The binder covers a patch of β-strands and flanking loops on a peptidase M23 domain-containing protein from Micromonosporaceae. This surface mixes aromatic and aliphatic side chains with polar and charged ones.

Target sequence: MVLWLAALIAALLPVAPPHPGAGTTSVPVAASARRLGGAVPAQEPLGPAGGFRWPLDGTPPVLRRFDPPPQPWLPGHRGVDLGAAPGVPVRASGAGTVVFAGRVAGRGVVSVGHAGGLRTTYEPVEAVGTLSAGDPVVAGEQIGALAAGHPGCPAAACLHWGLRRGEQYLDPLLLLGLGRVRLLPLHR

Starting binder, a 67-residue minibinder: MKGVEIKIHSEEDLELLKLLKEKNIILAIDFSNEALFLKYADKLVEIMESLGFETSFDDFEFIFRKN

Predicted structure:
């Protein structure tokens, strides 16, 4: 059938580079720098005053690290998973504007746009009931409550915390710069 | 299993998915912009599940699998 051949050819036709940004080669593995590339990271937005912070209170454990898939359909992880109890507040990691707050495929998702073309995502989250796209938020403002049921979570609940610049997924721990969860050197 | 990436640029692209009959396939599908996502994300999921795909969602990336 020509049309389903077109679906096969549509896989050929999406002329946009097949991997326009998402986690294929666009994000080097973890900037894998064993030492957060110390150079010029960061935009050093520091602390609550303009910086980024953990989206959960305290210092949550990082239970699953950023590991972008080499091809969009392959296994990988486009953000980090942070462990916590279900029901705890989830907070905007930085000041910005809500891009999305709602349910997708049965789970609650919030996404916030920030300066510099950055966007963070928080799931699974039961958003605060008045939160809508276009709403401004400040760093640390509660945007919802953590829901249980994140797949593969070894704790009572996990928050998936994602970061993108444009279409490229980035390690959200980069927002914390010198965060307490830094890559440790591997040596045996 | 065959892996294919699809980007939805319009409602017409979404309608073409209804014609998909392949099995043993994994589709990574996203939208070319946020307006399309806001308007069609739930419809995309409905279409793909009606075709027998299992849905996975990770940071605005939809993955659909059908054996």
């Amino acid at each position: 059938m020509v049309l389903w051949l077109a679906a096969l050819i549509a896989a050929l036709l999406p002329v946009a580079p097949p991997h326009p940004g998402a986690g294929t080669t666009s994000v080097p593995v973890a900037a894998s720098a064993r030492r957060l590339g110390g150079a010029v990271p960061a935009q050093e937005p520091l602390g609550p005053a303009g910086g980024f912070r953990w989206p959960l209170d305290g210092t949550p454990p990082v239970l699953r690290r950023f590991d972008p898939p080499p091809q969009p359909w392959l296994p990988g992880h486009r953000g980090v998973d942070l462990g916590a109890a279900p029901g705890v507040p989830v907070r905007a990691s930085g000041a910005g504007t809500v891009v999305f707050a709602g349910r997708v495929a049965g789970r609650g998702v919030v996404s916030v746009g920030h300066a510099g073309g950055l966007r963070t995502t928080y799931e699974p989250v039961e958003a605060v009931g008045t939160l809508s796209a276009g709403d401004p938020v400040v760093a640390g403002e509660q945007i919802g409550a953590l829901a249980a049921g994140h797949p593969g979570c070894p704790a009572a609940a996990c928050l998936h915390w994602g970061l993108r610049r444009g279409e490229q997924y980035l390690d959200p721990l980069l927002l914390l710069g010198l965060g307490r969860v830094r890559l440790l050197p591997l040596h045996r | 299993m065959k892996g294919v990436e699809i980007k939805i640029h319009s409602e017409e692209d979404l309608e073409l998915l209804k014609l998909l009959k392949e099995k043993n396939i994994i589709l990574a599908i996203d939208f070319s912009n946020e307006a399309l996502f806001l308007k069609y994300a739930d419809k995309l999921v409905e279409i793909m599940e009606s075709l027998g795909f299992e849905t996975s969602f990770d940071d605005f990336e939809f993955i659909f699998r059908k054996n």

All structures and binding outcomes here are computed predictions, and none is an experimental finding. Every mutation is in the binder, and each variant is compared with its parent, the best design so far. The model cannot place the starting binder on the target with confidence.

## Variant 1

Q: What happens with E5→Q in the first strand and F37→L in the second helix?

A: The variant is about level with the parent by the score. The uncharged Q5 rests against target P72 and W73, while L37 finds no lasting partner. The parent offers no reliable contacts for comparison, and it stays.

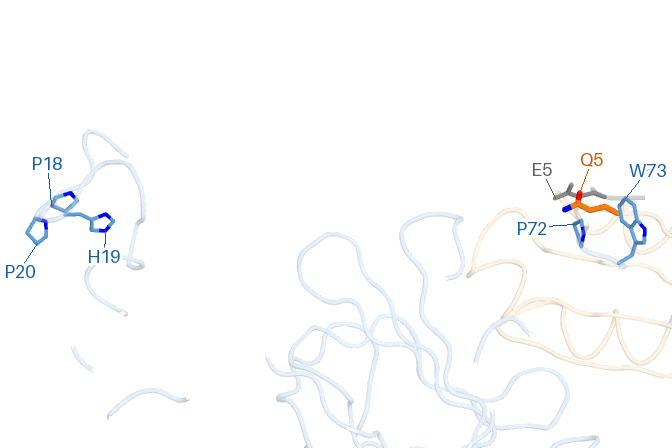
E5→Q near target P72 and W73, with the old side chain gray, the new one orange and target residues blue. Dashes in these pictures mark polar contacts in a single prediction; the discussion ignores those that don't recur across predictions.

## Variant 2

Q: How do G3→P in the first strand and D59→G in a loop fare?

A: By the score, the pair is inferior. Proline restricts the backbone and glycine loosens it, but neither design docks convincingly, so contacts cannot explain the decline.

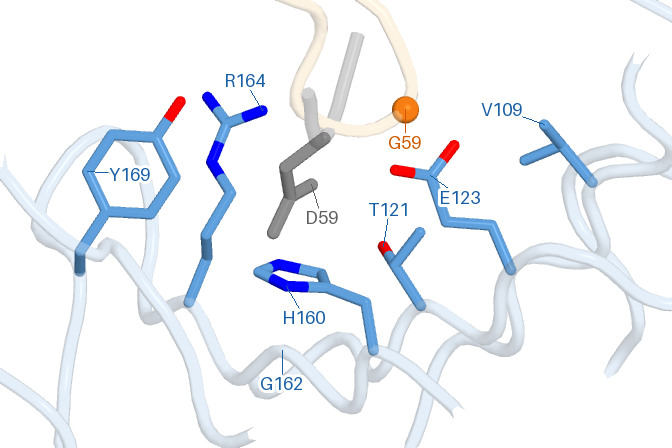
D59→G with target T121, E123, H160 and Y169.

## Variant 3

Q: What does E5→I do alone?

A: It leaves the score essentially unchanged. Replacing the acid with a branched hydrocarbon yields no dependable placement, and the parent is kept.

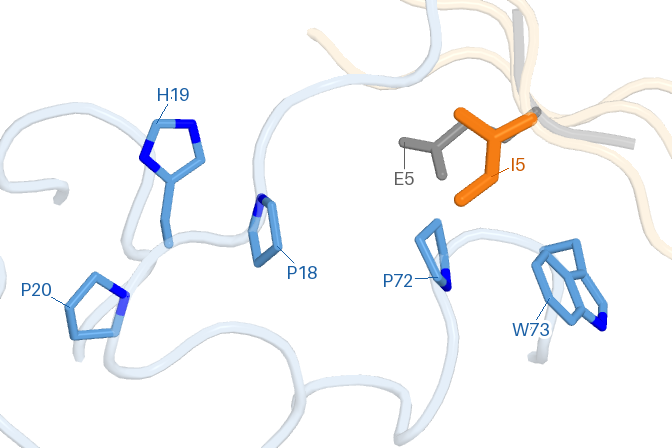
E5→I beside target H19, P72 and W73.

## Variant 4

Q: What about G3→D with E34→D in the second helix?

A: This variant is inferior by the score. It adds one acid and shortens another, but its position on the target is too uncertain to suggest a cause.

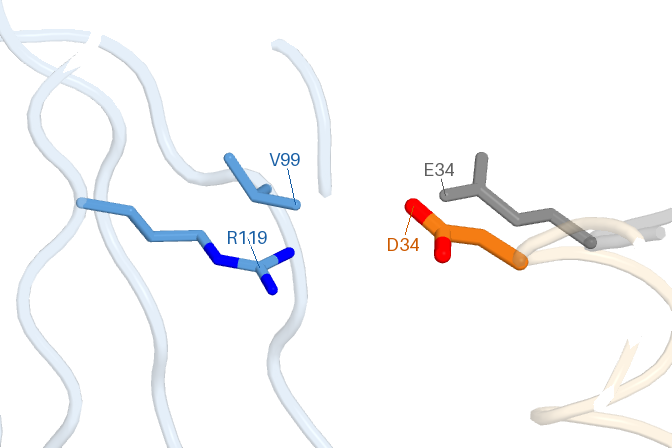
E34→D with target V99 and R119.

## Variant 5

Q: What comes of E22→S and F60→V, both in loops, with I63→F in the fourth strand?

A: The score puts them roughly even with the parent. An acid and one aromatic ring go, another ring arrives, and docking stays unresolved. None is kept.

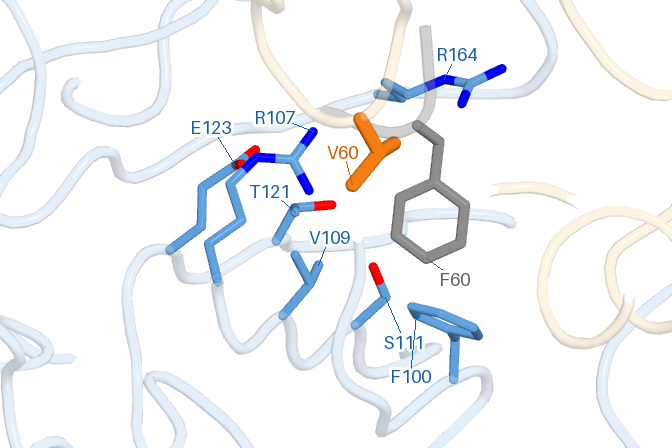
F60→V among target F100, S111, T121 and R164.

## Variant 6

Q: How does A28→I in the second strand combine with D59→Q?

A: The combination is inferior by the score. With a bulkier strand residue and a neutral loop amide, the binder still lacks a trustworthy placement, and neither mutation can be singled out.

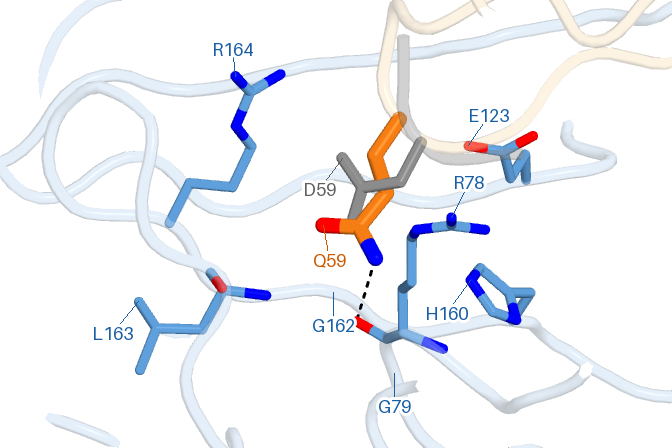
D59→Q near target R78, E123 and H160.

## Variant 7

Q: What follows from I26→F in the second strand, D59→Y and F60→H?

A: The score marks this trio as inferior. All three new side chains are rings, but there is no credible interface in which to judge their fit.

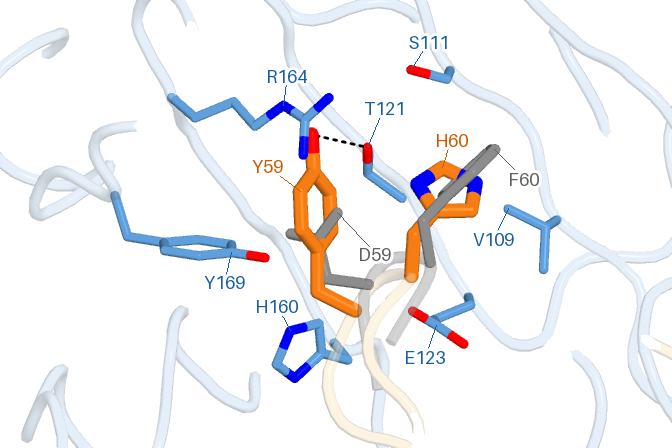
D59→Y and F60→H with target S111, T121, H160 and Y169.

## Variant 8

Q: And I26→L with A28→V, both in the second strand?

A: Although chemically mild, they are inferior by the score. The binding geometry remains uncertain, leaving the drop unexplained.

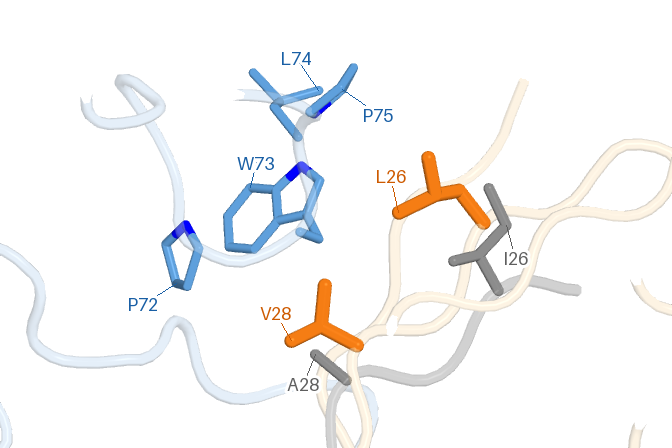
A28→V and I26→L beside target P72, W73, L74 and P75.

## Variant 9

Q: Where do E5→M and E22→D leave the design?

A: About where it was, by the score. A flexible nonpolar side chain and a shorter loop acid do not settle the docking, so the starting design remains the parent.

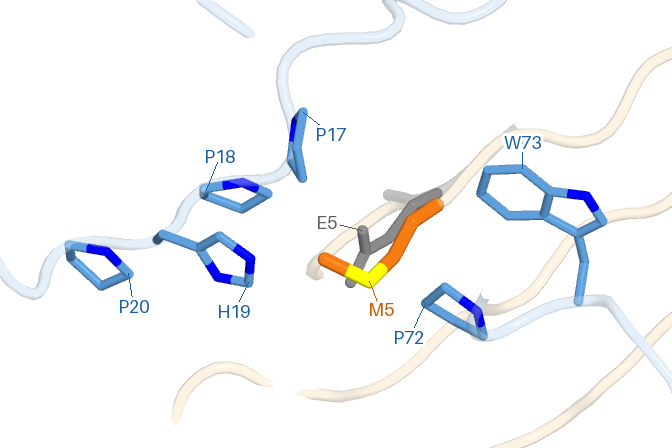
E5→M near target P18, H19, P72 and W73.

## Variant 10

Q: What is the effect of L38→Y in the second helix, D59→S, and E61→D in the fourth strand?

A: The variant is superior by the score and becomes the parent. A defined interface now appears. Y38 lies against target F100 and hydrogen-bonds to target S111, using both its ring and its hydroxyl, neither of which leucine has. S59 hydrogen-bonds to target H160 and touches target Y169. D61 contacts target R78 and Y169, forming a salt bridge with the first and a hydrogen bond with the second. The three arrive together, so the credit cannot be divided.

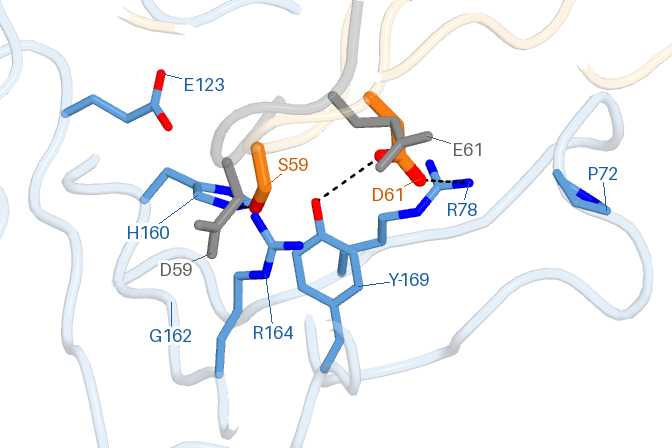
D59→S and E61→D with target R78, H160 and Y169.

## Variant 11

Q: How do I26→W and F60→Y fare on this parent?

A: They are inferior by the score and are dropped. W26 meets target W73, as isoleucine did. Y60 keeps F60's contact with target R164 and its backbone hydrogen bond to target Y169, but exchanges contact with target T121 for a hydrogen bond to target S111.

The binder also moves. Its I63 reaches target W73, but its Y38 loses the bond to target S111, and its K2 loses one to the backbone of target L12. These losses may outweigh the gains, though either mutation could be responsible.

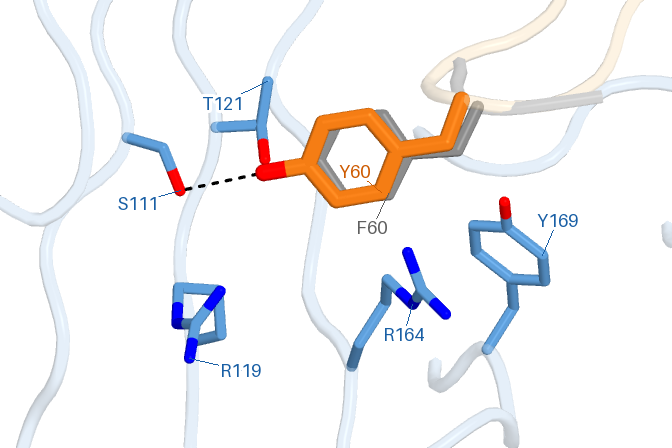
F60→Y among target S111, T121, R164 and Y169.

## Variant 12

Q: What does E5→V do?

A: By the score, it is inferior. Valine touches target P72 and W73 just as glutamate did, but the binder repositions. Binder I26 leaves target W73, and binder K2 loses its bond to the backbone of target L12. The cost may lie in these indirect losses, so E5 stays.

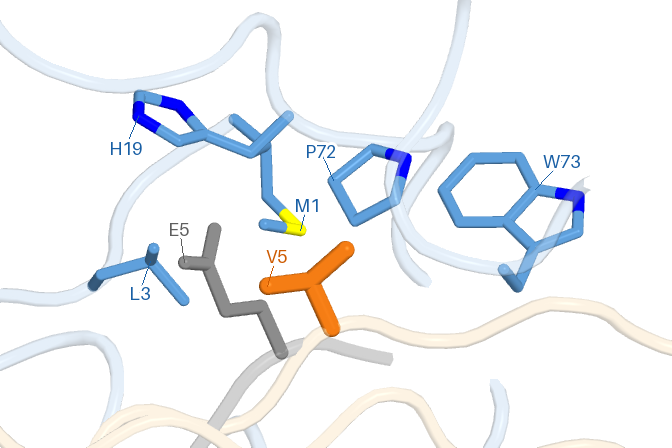
E5→V with target H19, P72 and W73.

## Variant 13

Q: What is the result of D61→V?

A: It is far superior by the score and is carried forward. Aspartate had a salt bridge to target R78 and a hydrogen bond to target Y169, whereas valine retains only nonpolar contact with that arginine. The binder settles differently, and its S59 gains a hydrogen bond to the backbone of target R78.

Valine suits β-strands and avoids the cost of stripping water from a charge, either of which might help here. Since this mutation comes alone, it shows that giving up a salt bridge can improve predicted binding.

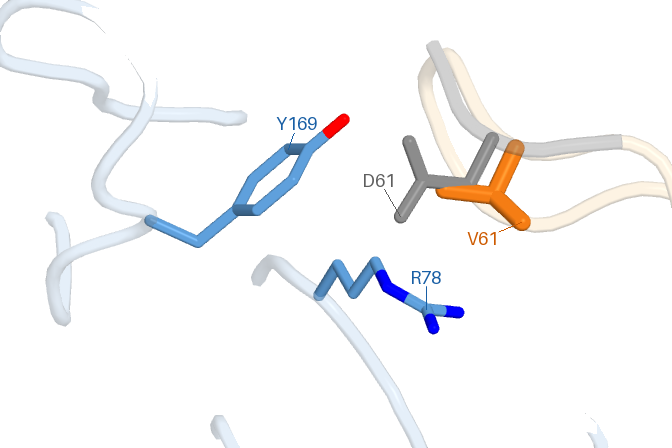
D61→V beside target R78 and Y169.

## Variant 14

Q: What about V4→W in the first strand?

A: The score is much the same. Valine only grazed target W73, while tryptophan leans on target A11 as the binder adjusts its position. The large ring brings no evident benefit and is not kept.

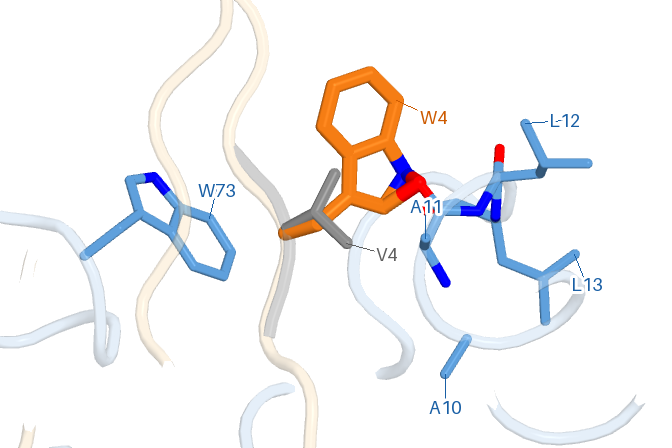
V4→W with target A11, L12 and W73, the old binder overlaid on the new pose.

## Variant 15

Q: How does S59→H turn out?

A: It is far inferior by the score. Histidine preserves the backbone hydrogen bond to target R107 and the contact with target Y169, and adds contact with target T121 and a hydrogen bond to target E123. However, serine's bonds to target H160 and the backbone of target R78 vanish, as does binder F60's backbone bond to target Y169. The rigid ring may be unable to satisfy the partners that serine reaches. S59 stays.

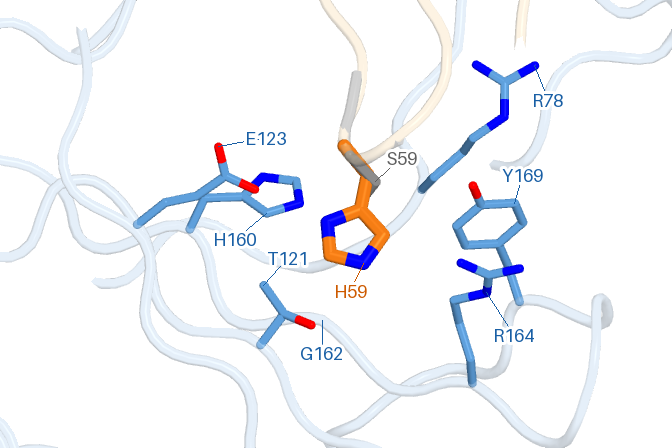
S59→H among target R78, T121, E123 and H160, the old binder overlaid on the new pose.

## Variant 16

Q: What do S59→Q and F60→Y do together?

A: The pair is superior by the score and forms the new parent. Q59 keeps serine's hydrogen bonds to target H160, R107 and the R78 backbone. It still touches target Y169, and its longer chain also nestles against target T121 and H160. Y60 hydrogen-bonds to target S111 and T121 and lies against target R164 and Y169, although F60's backbone bond to that tyrosine is gone.

A flexible amide and an added hydroxyl plausibly suit this partly polar surface, but neither is tested alone. Both Q59 and Y60 appeared in inferior variants (6 and 11, respectively), so their value may depend on the surrounding sequence.

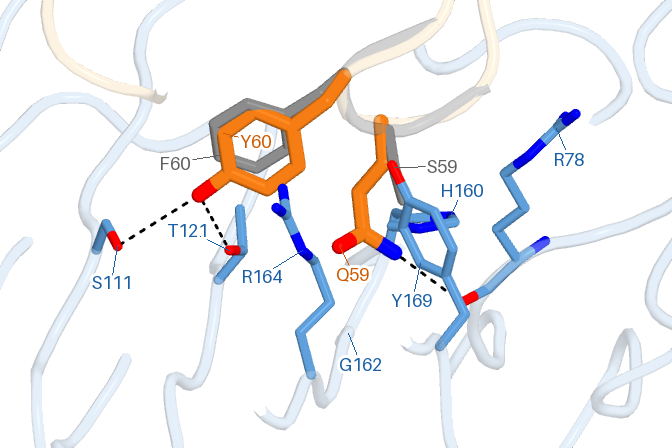
S59→Q and F60→Y with target R78, S111, T121, H160 and Y169, the old binder overlaid on the new pose.

## Variant 17

Q: What comes of V4→P, D42→E in the second helix, and D58→Q in the third strand?

A: The score rates this variant far inferior, and it is discarded. P4 touches target L12 and W73, where valine made only a glancing contact with the latter. E42 loses aspartate's hydrogen bond to the backbone of target A105. Q58 still contacts target H77 and bonds to the target backbone at R78, now also at G76, but it cannot make D58's salt bridge with target R78.

As the binder moves, its F57 trades target P151 for V104 and E123, its E34 leaves target R119, and its Q59 loses the backbone bond to target R107. The lost polar contacts may explain the fall, but no single mutation can be blamed.

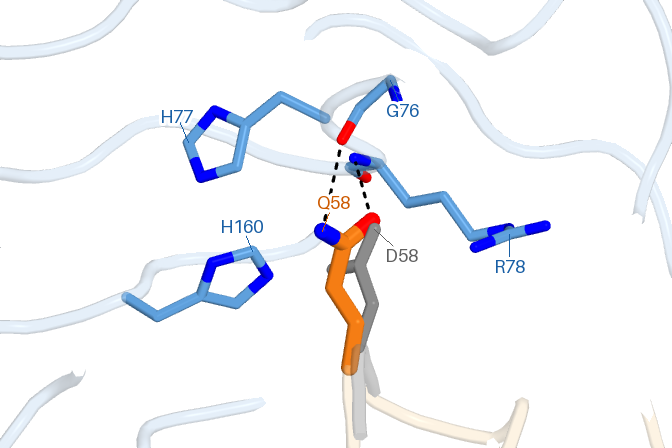
D58→Q beside target G76, H77 and R78, the old binder overlaid on the new pose.

## The resulting design

Variant 16 is the best overall, far superior to the start by the score and with a confidently modelled interface. Its net mutations are L38→Y, D59→Q, F60→Y and E61→V.

Final sequence: MKGVEIKIHSEEDLELLKLLKEKNIILAIDFSNEALFYKYADKLVEIMESLGFETSFDQYVFIFRKN

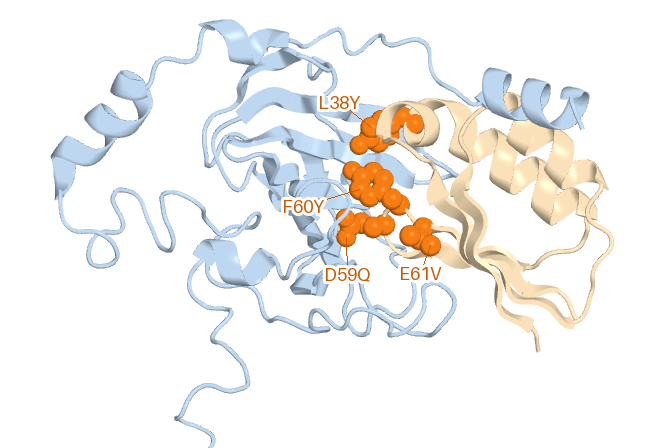
The whole final complex, with the target pale blue, the binder pale orange and side chains that differ from the start as orange spheres.

## What this target wants

The predictions favor an interface centred on binder positions 58 to 61. An acid at 58 pairs with target R78. Serine or glutamine at 59 bonds to target H160 and the R78 backbone. Alongside Q59, tyrosine at 60 offers a hydroxyl to target S111 and T121 and a ring to target R164 and Y169. At 61, valine is favored over aspartate, the clearest gain from a single mutation.

Around this centre, binder Y38 supplies a ring for target F100 and a hydroxyl for target S111, while binder D42 bonds to the backbone of target A105. Binder E5, I26 and A28 cover target W73, and binder F37, F57 and F62 meet target V104, P151 and A105, respectively. Salt bridges join binder K7 to target E167 and binder E34 to target R119. Most of these roles rest on the modelled structure rather than on isolated mutations.

The predictions argue against histidine at 59, valine at 5, and the combination of proline at 4, glutamate at 42 and glutamine at 58. Extra bulk at 4 earns nothing evident. They favor mutations that preserve the hydrogen bonds of position 59, and they show that an added contact or a salt bridge is no guarantee of better modelled binding.